The target is the disease resistance R13L4/SHOC-2-like LRR domain-containing protein from Oryza meyeriana var. granulata.

Target sequence: MPSTSPPRENLQSLKLKGELGELPQWIGKLQNLVKLRLEYTKLENPDAAIKVLGALPSLAILHLLEDSFKSGEAGIRLNFRPEDKMFPSLRMLLVSYISELESVKFETGAMPKLELLQFDVSSACRAGFFSGLELLPSLKEFMLDSYSYKDDFMKDLQNQLDKNPNRPILKRY

Starting binder sequence: QVTKDLTLVLVSSSKRGKDAYDRAALILLNPEDDDEDHEITVPVDDPDNPNAKVHAHLIRRRSSDQ

The predicted pose of the binder on its target:
Amino acid sequence: MPSTSPPRENLQSLKLKGELGELPQWIGKLQNLVKLRLEYTKLENPDAAIKVLGALPSLAILHLLEDSFKSGEAGIRLNFRPEDKMFPSLRMLLVSYISELESVKFETGAMPKLELLQFDVSSACRAGFFSGLELLPSLKEFMLDSYSYKDDFMKDLQNQLDKNPNRPILKRY
Amino acid sequence: QVTKDLTLVLVSSSKRGKDAYDRAALILLNPEDDDEDHEITVPVDDPDNPNAKVHAHLIRRRSSDQ
């Protein structure tokens, strides 16, 4: 049986690529981890993964790239709920996705230090795809790719950003 | 005391790579004698894919974002 010993406490950056299904259990022990990048990991339970990652005390940069989550029949829904320790240090979130992401929700108290949110969101985005962007207390910038999104999505997105007291800037790239 | 930025990159060619991820992390995060980058390949026990492996790369970098 392989040891359950954690990696060095001073590990600051971790990049995982390739199908895992679930996060390695030692990730939750990385108290000094600052940057995490997931690509093709096809994590089967987004809520379980979010709970593990959200408890990391130093995580400042999170990249959820293509196929980070496995799509089921109901699609993928990302919900960032308030808990005692929901991404307390996160400053930058990148979500790059090809399909089947159906919604992204931020509840009051989630990601208290998030300053930059970047999304590559594919077709089927409608009004209501994002919710709670107005609740992100430190948000300064939202970056959205250059795909031609439907008018109701774009109006809803801008409306939420306009309601955010920080008046975050919407940038297209 | 200067804290070095350490990056661990793990790439799996198999759904069954979790134990190999754990072994690669153990091996690469215990080198105590040098400041060099390290790279290893750890085989994965996958009966459906006898060539399955985890590539692991420990990269030592100065404190800067990537």
């Amino acid at each position: 049986m392989p040891s359950t010993s954690p990696p060095r406490e001073n590990l600051q950056s971790l990049k995982l690529k390739g199908e895992l299904g679930e996060l390695p259990q030692w990730i939750g022990k990385l108290q000094n981890l600052v940057k995490l990048r997931l690509e093709y990991t096809k994590l089967e339970n987004p809520d379980a993964a979010i709970k593990v990652l959200g408890a990391l005390p130093s995580l400042a940069i999170l990249h959820l790239l293509e196929d980070s989550f496995k799509s089921g029949e109901a699609g993928i829904r990302l919900n960032f709920r308030p808990e005692d320790k929901m991404f307390p240090s996160l400053r930058m979130l990148l979500v790059s996705y090809i399909s089947e992401l159906e919604s992204v929700k931020f509840e009051t108290g989630a990601m208290p230090k998030l300053e930059l949110l970047q999304f590559d969101v594919s077709s089927a985005c409608r009004a209501g795809f994002f919710s709670g962007l107005e609740l992100l207390p430190s948000l300064k910038e939202f970056m959205l790719d250059s795909y031609s999104y439907k008018d109701d999505f774009m109006k809803d997105l801008q409306n939420q950003l306009d309601k955010n007291p920080n008046r975050p800037i919407l940038k297209r790239y | 005391q200067v804290t070095k930025d350490l990056t661990l990159v793990l790439v799996s060619s198999s759904k069954r790579g979790k134990d190999a991820y754990d072994r690669a992390a153990l091996i690469l995060l215990n080198p105590e004698d040098d400041d060099e980058d390290h790279e290893i390949t750890v085989p994965v026990d996958d009966p459906d894919n006898p060539n399955a492996k985890v590539h692991a790369h420990l990269i030592r970098r100065r404190s800067s974002d990537q």

Every structure and binding effect described here is a computed prediction, and none has been measured.

The first design makes two replacements in the binder, K to R at position 15 and Q to K at position 66. Its predicted interface is likely worse than that of the starting binder, which remains the reference. Binder K15 originally lies against target E19, while Q66 has no lasting contact. Arginine keeps the positive charge, but the variant cannot be placed reliably on the target, so contacts offer no explanation.

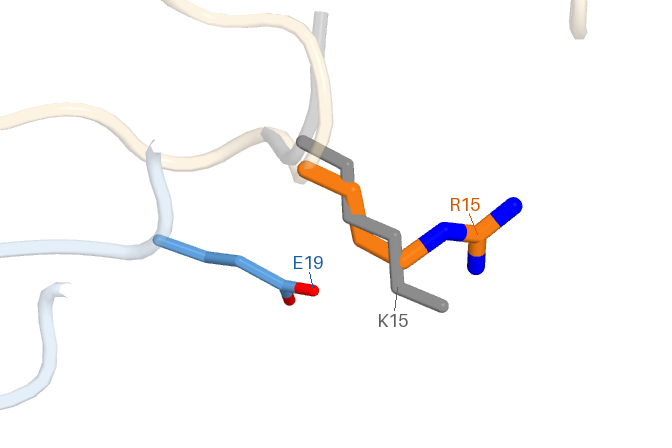
K to R at binder position 15 near target E19, with the old side chain in gray, the new one in orange and target residues in blue. These views use one predicted model apiece and draw its polar contacts as dashes; some don't hold up in repeat predictions, and the text doesn't count them.

The next design combines K to F at position 4 with K to P at position 15. Its predicted affinity comes out far ahead, and it becomes the reference. Binder K4 only grazes target N10 and Q12, whereas F4 forms backbone hydrogen bonds with both and rests against N10. Binder P15 gives up the contact with target E19.

The pose also shifts. The binder's first strand slides about two residues along its partner, so that binder L6 now pairs with target S13 and K15, as binder L8 did before. The gain may come from this new alignment, though it cannot be assigned to either replacement alone.

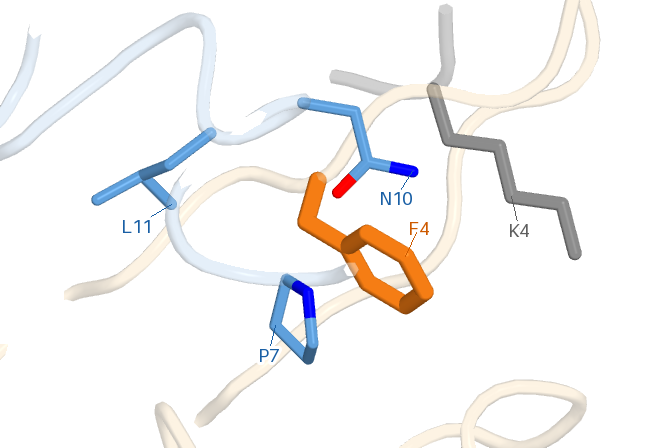
K to F at position 4, with the old binder laid onto the new pose beside target P7, N10 and L11.

Changing only F to H at position 4 appears to compromise predicted binding severely. Binder H4 still touches target N10 but loses the backbone hydrogen bonds to N10 and Q12. Those bonds do not involve the side chain, so I infer that phenylalanine holds this end of the strand in place in a way the smaller, more polar ring does not.

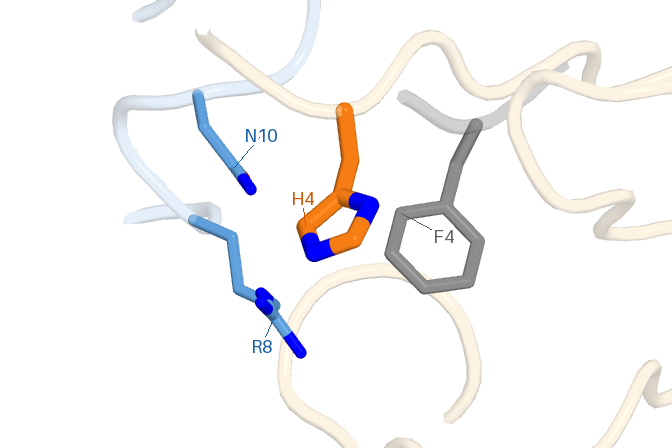
F to H at position 4, with the old binder laid onto the new pose beside target R8 and N10.

With V to H at position 2, F to Y at position 4 and V to T at position 9, the modelled interface is likely worse than the reference's. Binder Y4 keeps the strand pairing, extends it to target S13 and adds contact with target P7 and L11. Binder T9 lies against target K17 just as valine does, but H2 loses a backbone hydrogen bond to target N10. That loss could matter, although the three effects cannot be separated.

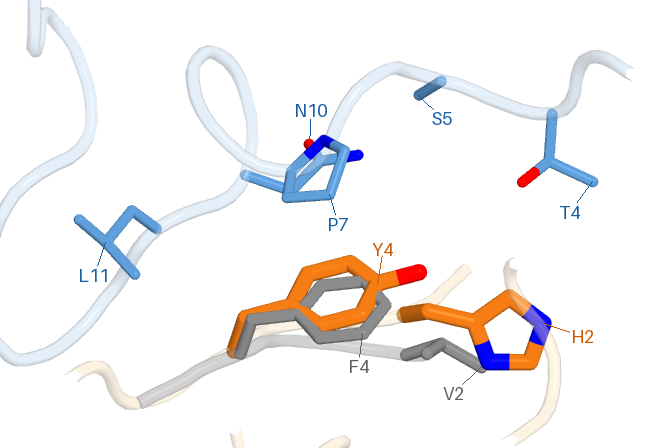
F to Y at position 4 and V to H at position 2, with target T4, S5, P7, N10 and L11.

The variant carrying F to L at position 4 and V to N at position 9 comes out behind in computed affinity. Binder L4 preserves the backbone pairing and reaches target L11, and N9 still contacts target K17. Elsewhere, binder L29 loses contact with target W26. Asparagine generally suits a strand less well than valine, which may contribute, but the contacts at the replaced positions do not explain the drop.

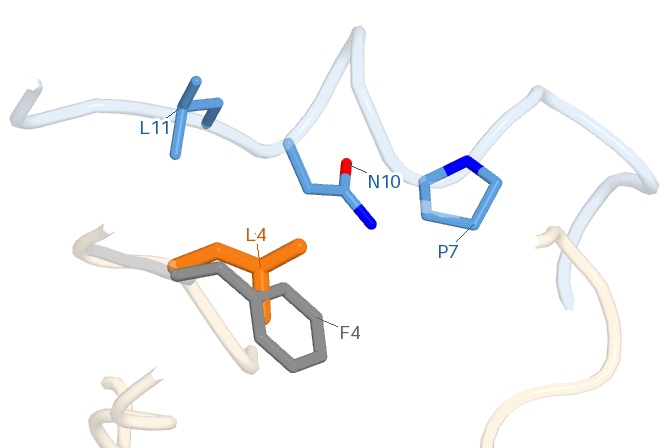
F to L at position 4, with target P7, N10 and L11.

Pairing F to I at position 4 with D to S at position 5 is predicted to weaken binding greatly. In the reference, these residues hold the strand against target N10, Q12 and S13. The variant has no dependable pose, so there is no telling which replacement does the damage.

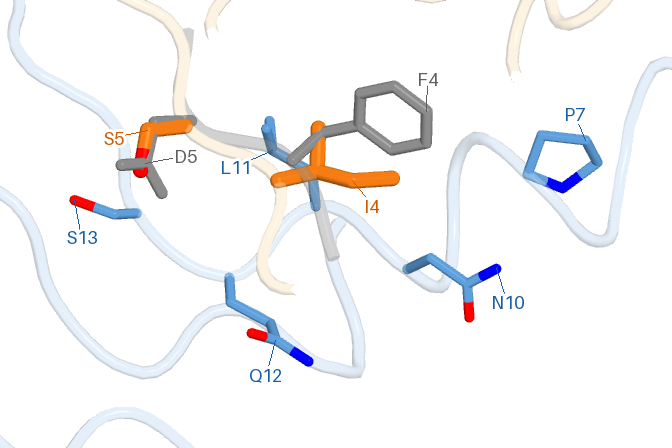
F to I at position 4 and D to S at position 5, with target P7, N10, L11, Q12 and S13.

For Y to F at position 21, the predicted interface is likely better, and this design takes over as the reference. Binder Y21, on the first helix, hydrogen bonds to the backbone of target K17 and G18 and leans on target L20. F21 gives up those bonds and sits against G18 and L20. Since only a hydroxyl has been removed, its hydrogen bonds perhaps fail to repay the cost of taking it out of water, leaving a nonpolar ring the better fit.

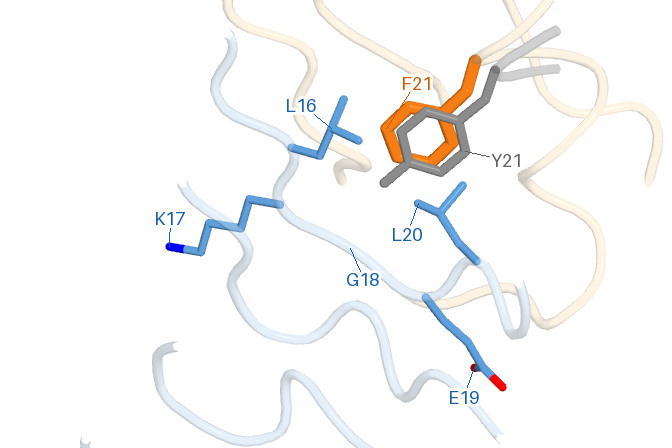
Y to F at position 21, with target L16, K17, G18, E19 and L20.

Next come L to V at position 8 and H to K at position 55, and the expected affinity falls far behind the reference. Binder V8 keeps its backbone bonds to target K15 and K17 and its contact with target L16, but it no longer reaches target W26. Position 55 makes no persistent contact with either side chain. The shorter valine probably leaves a hydrophobic gap, though an indirect effect of K55 is possible.

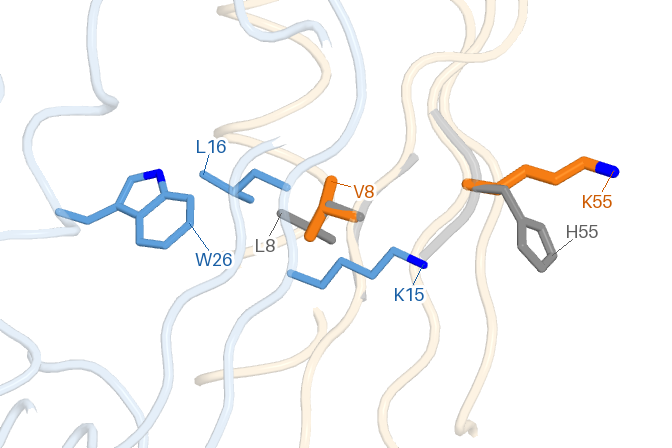
L to V at position 8 and H to K at position 55, with target K15, L16 and W26.

Another design combines L to V at position 8, P to S at position 31 and H to G at position 38. In the model, it appears to reduce binding. Binder V8 again falls short of target W26, S31 loses proline's faint contact with target S5, and position 38 stays off the interface. Seeing the same loss with different accompanying replacements strengthens the case for leucine's reach at position 8.

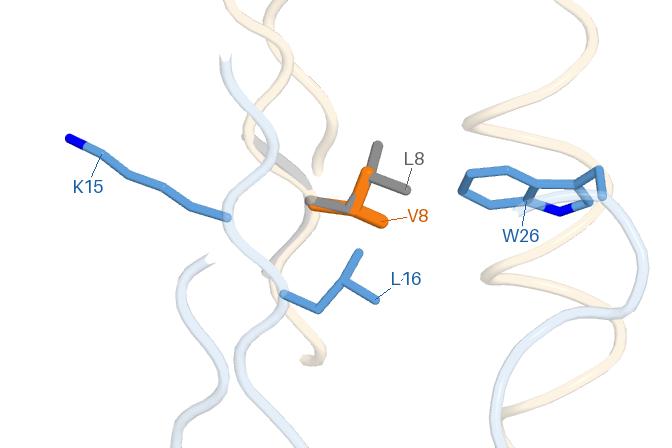
L to V at position 8, with target K15, L16 and W26.

With F to A at position 4, A to L at position 25 and N to Q at position 30, the computed interface is likely far worse. In the current reference, binder F4 contacts target R8, N10 and L11, binder A25 sits against target W26, and the backbone of binder N30 bonds to target R8. No trustworthy pose emerges for the variant. Removing the ring and crowding W26 are both plausible causes.

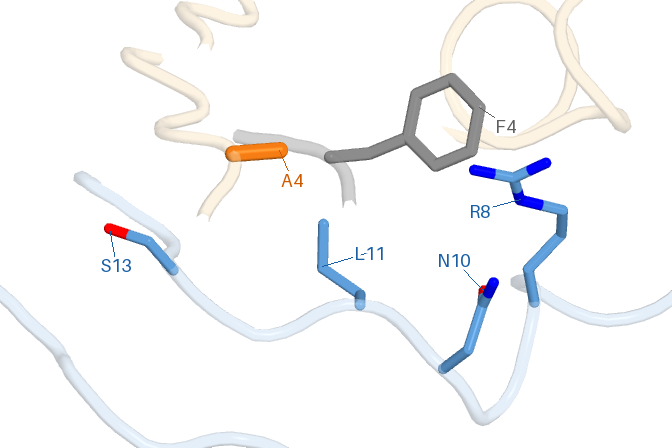
F to A at position 4, with target R8, N10, L11 and S13.

The design with F to W at position 4, S to R at position 14 and L to A at position 26 comes out far behind in predicted affinity. Beforehand, binder S14 only brushes target E19 and L26 has no stable contact, so F4 is the main interface residue affected. Tryptophan may be too bulky there, but the variant's placement is too uncertain to check.

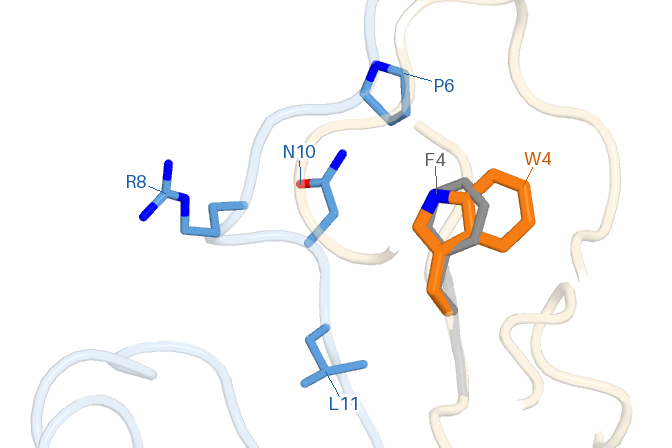
F to W at position 4, with target P6, R8, N10 and L11.

Making D to N at position 22, P to S at position 31 and K to F at position 53 appears to boost modelled binding, and all three are carried into a new reference. Binder N22 keeps aspartate's hydrogen bond to target W26 without the charge, and position 53 remains away from the target.

More changes around target R8, which gains backbone hydrogen bonds from binder S31 and D33 and a salt bridge with binder D34. Replacing proline may free this acidic loop to settle around the arginine. Still, S31 is not tested alone, and it also occurs in an earlier design that ranks below its reference.

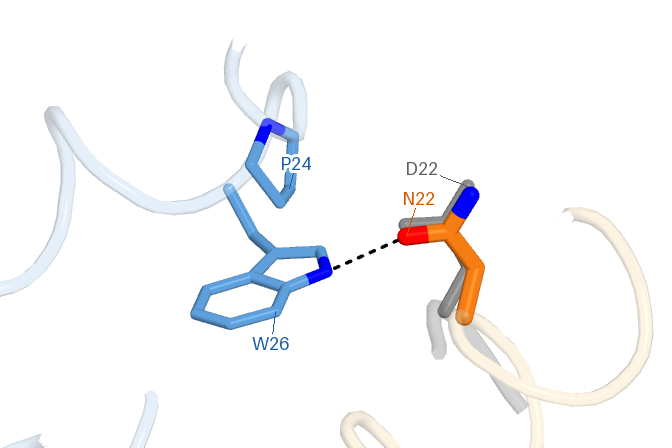
D to N at position 22, with target P24 and W26.

For L to Y at position 6, the predicted interface is likely much worse. Binder L6 nestles against target L11 and L14 and pairs with target S13 and K15. Y6 instead pairs with target N10, Q12 and S13, displacing binder F4 from N10, while binder L8 moves onto target L14. The strand has slipped back toward its starting alignment, which suggests that tyrosine does not fit the leucine's site.

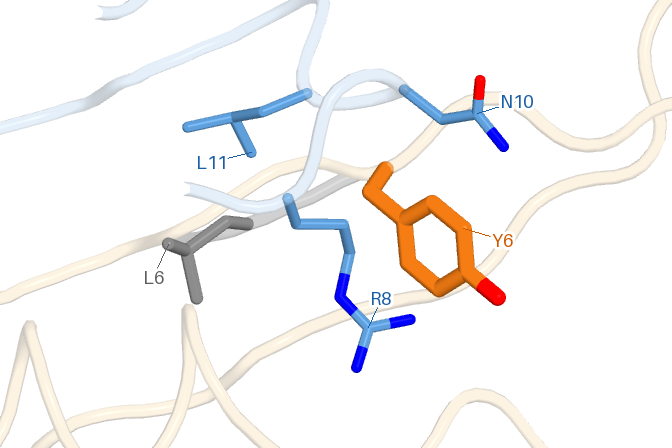
L to Y at position 6, with the old binder laid onto the new pose beside target R8, N10 and L11.

The combination of D to L at position 5 and D to E at position 33 trails the reference in computed affinity. Binder L5 retains the contact with target S13 and adds target K15. However, E33 loses the backbone hydrogen bond to target R8, as does binder L28, and binder D34 lets go of target N10. The loosened polar network may outweigh the extra contact on the strand.

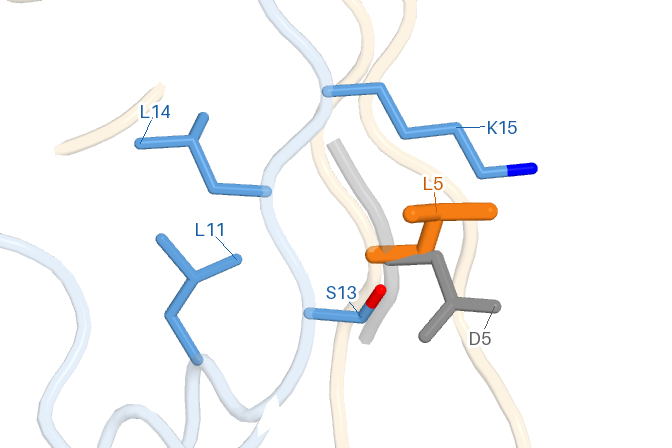
D to L at position 5, with target L11, S13, L14 and K15.

Together, L to F at position 6, K to V at position 18 and L to Y at position 29 are predicted to impair binding heavily. All three original residues touch the target: binder L6 meets target L11 and L14, K18 meets target L20, and L29 meets target R8 and W26. The variant finds no convincing pose. Trouble with a ring at position 6 would agree with the tyrosine result, but either other replacement could be responsible.

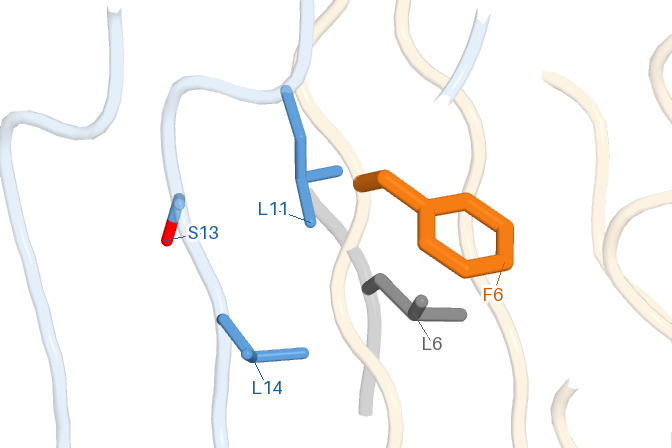
L to F at position 6, with target L11, S13 and L14.

With F to L at position 21 and S to L at position 31, the modelled interface is likely about equal to the reference's, and neither replacement is kept. Binder L21 holds on to target L20 but loses target L16. Binder L31 trades its backbone bond to target R8 for glancing contact with target P6 and P7. New contacts elsewhere, including a salt bridge between binder K18 and target E22, may offset these losses.

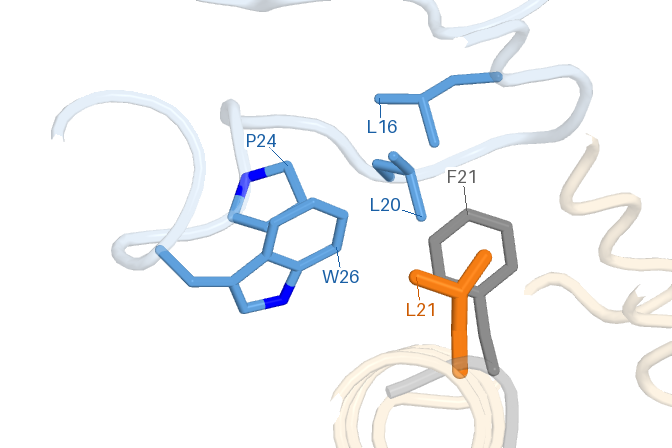
F to L at position 21, with target L16, L20, P24 and W26.

The design with L to F at position 10, E to D at position 32 and Q to A at position 66 comes out behind in predicted affinity. Binder F10 keeps its backbone bond to target K17 and spreads over target G18, E19 and L20, while position 32 only skims target R8 either way. Binder A66 loses glutamine's hydrogen bond to target Q12, and binder D33 loses its bond to target R8. The added ring contacts apparently do not make up for the other changes.

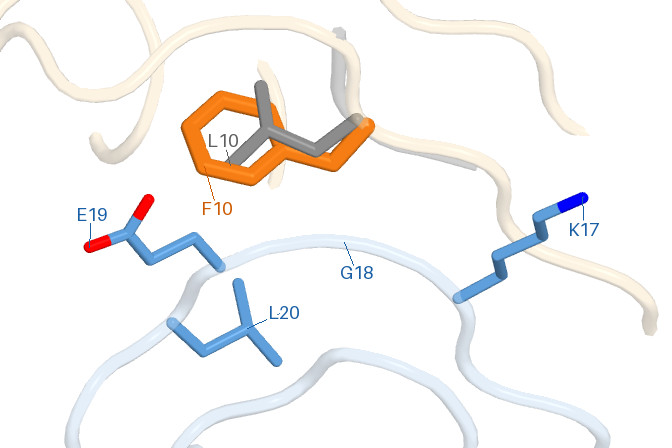
L to F at position 10, with target K17, G18, E19 and L20.

The best design overall carries F4, P15, F21, N22, S31 and F53. It is predicted to bind far better than the starting binder, with a confidently modelled interface.

Final binder sequence: QVTFDLTLVLVSSSPRGKDAFNRAALILLNSEDDDEDHEITVPVDDPDNPNAFVHAHLIRRRSSDQ

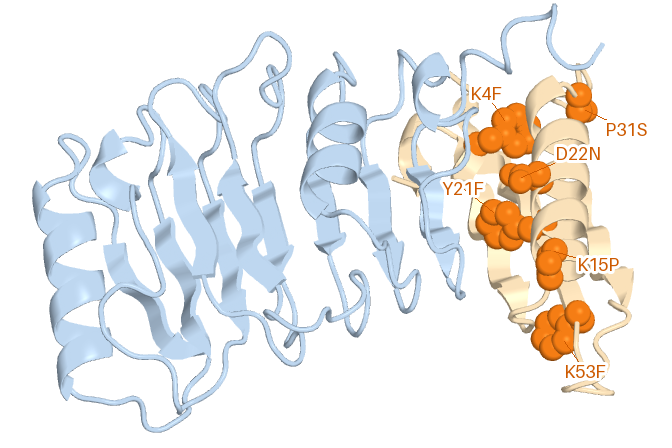
The whole final complex, with the target in pale blue, the binder in pale orange and the side chains that differ from the start as orange spheres.

For this target, the predictions favor a binder strand that pairs backbone to backbone along target N10 to K17, using binder positions 4, 6, 8 and 10. Position 4 does best with phenylalanine, although histidine is the only alternative tested alone. Position 6 favors leucine against target L11 and L14, and position 8 favors leucine's reach to target L16 and W26.

On the binder's helix, the models favor a nonpolar residue at position 21 beside target L20: phenylalanine beats tyrosine, and leucine may be tolerated. In the best design, target W26 is surrounded by binder A25, L26 and L29, with a hydrogen bond from N22. Target R8 is met by backbone hydrogen bonds from the helix end and following loop, plus the negative charge of binder D34.

The predictions argue against histidine at binder position 4, aromatic rings at position 6, a shorter side chain at position 8 and, more tentatively, replacements that loosen the loop around target R8. Extra contacts alone are a poor guide, since several designs gain them and still lose predicted affinity.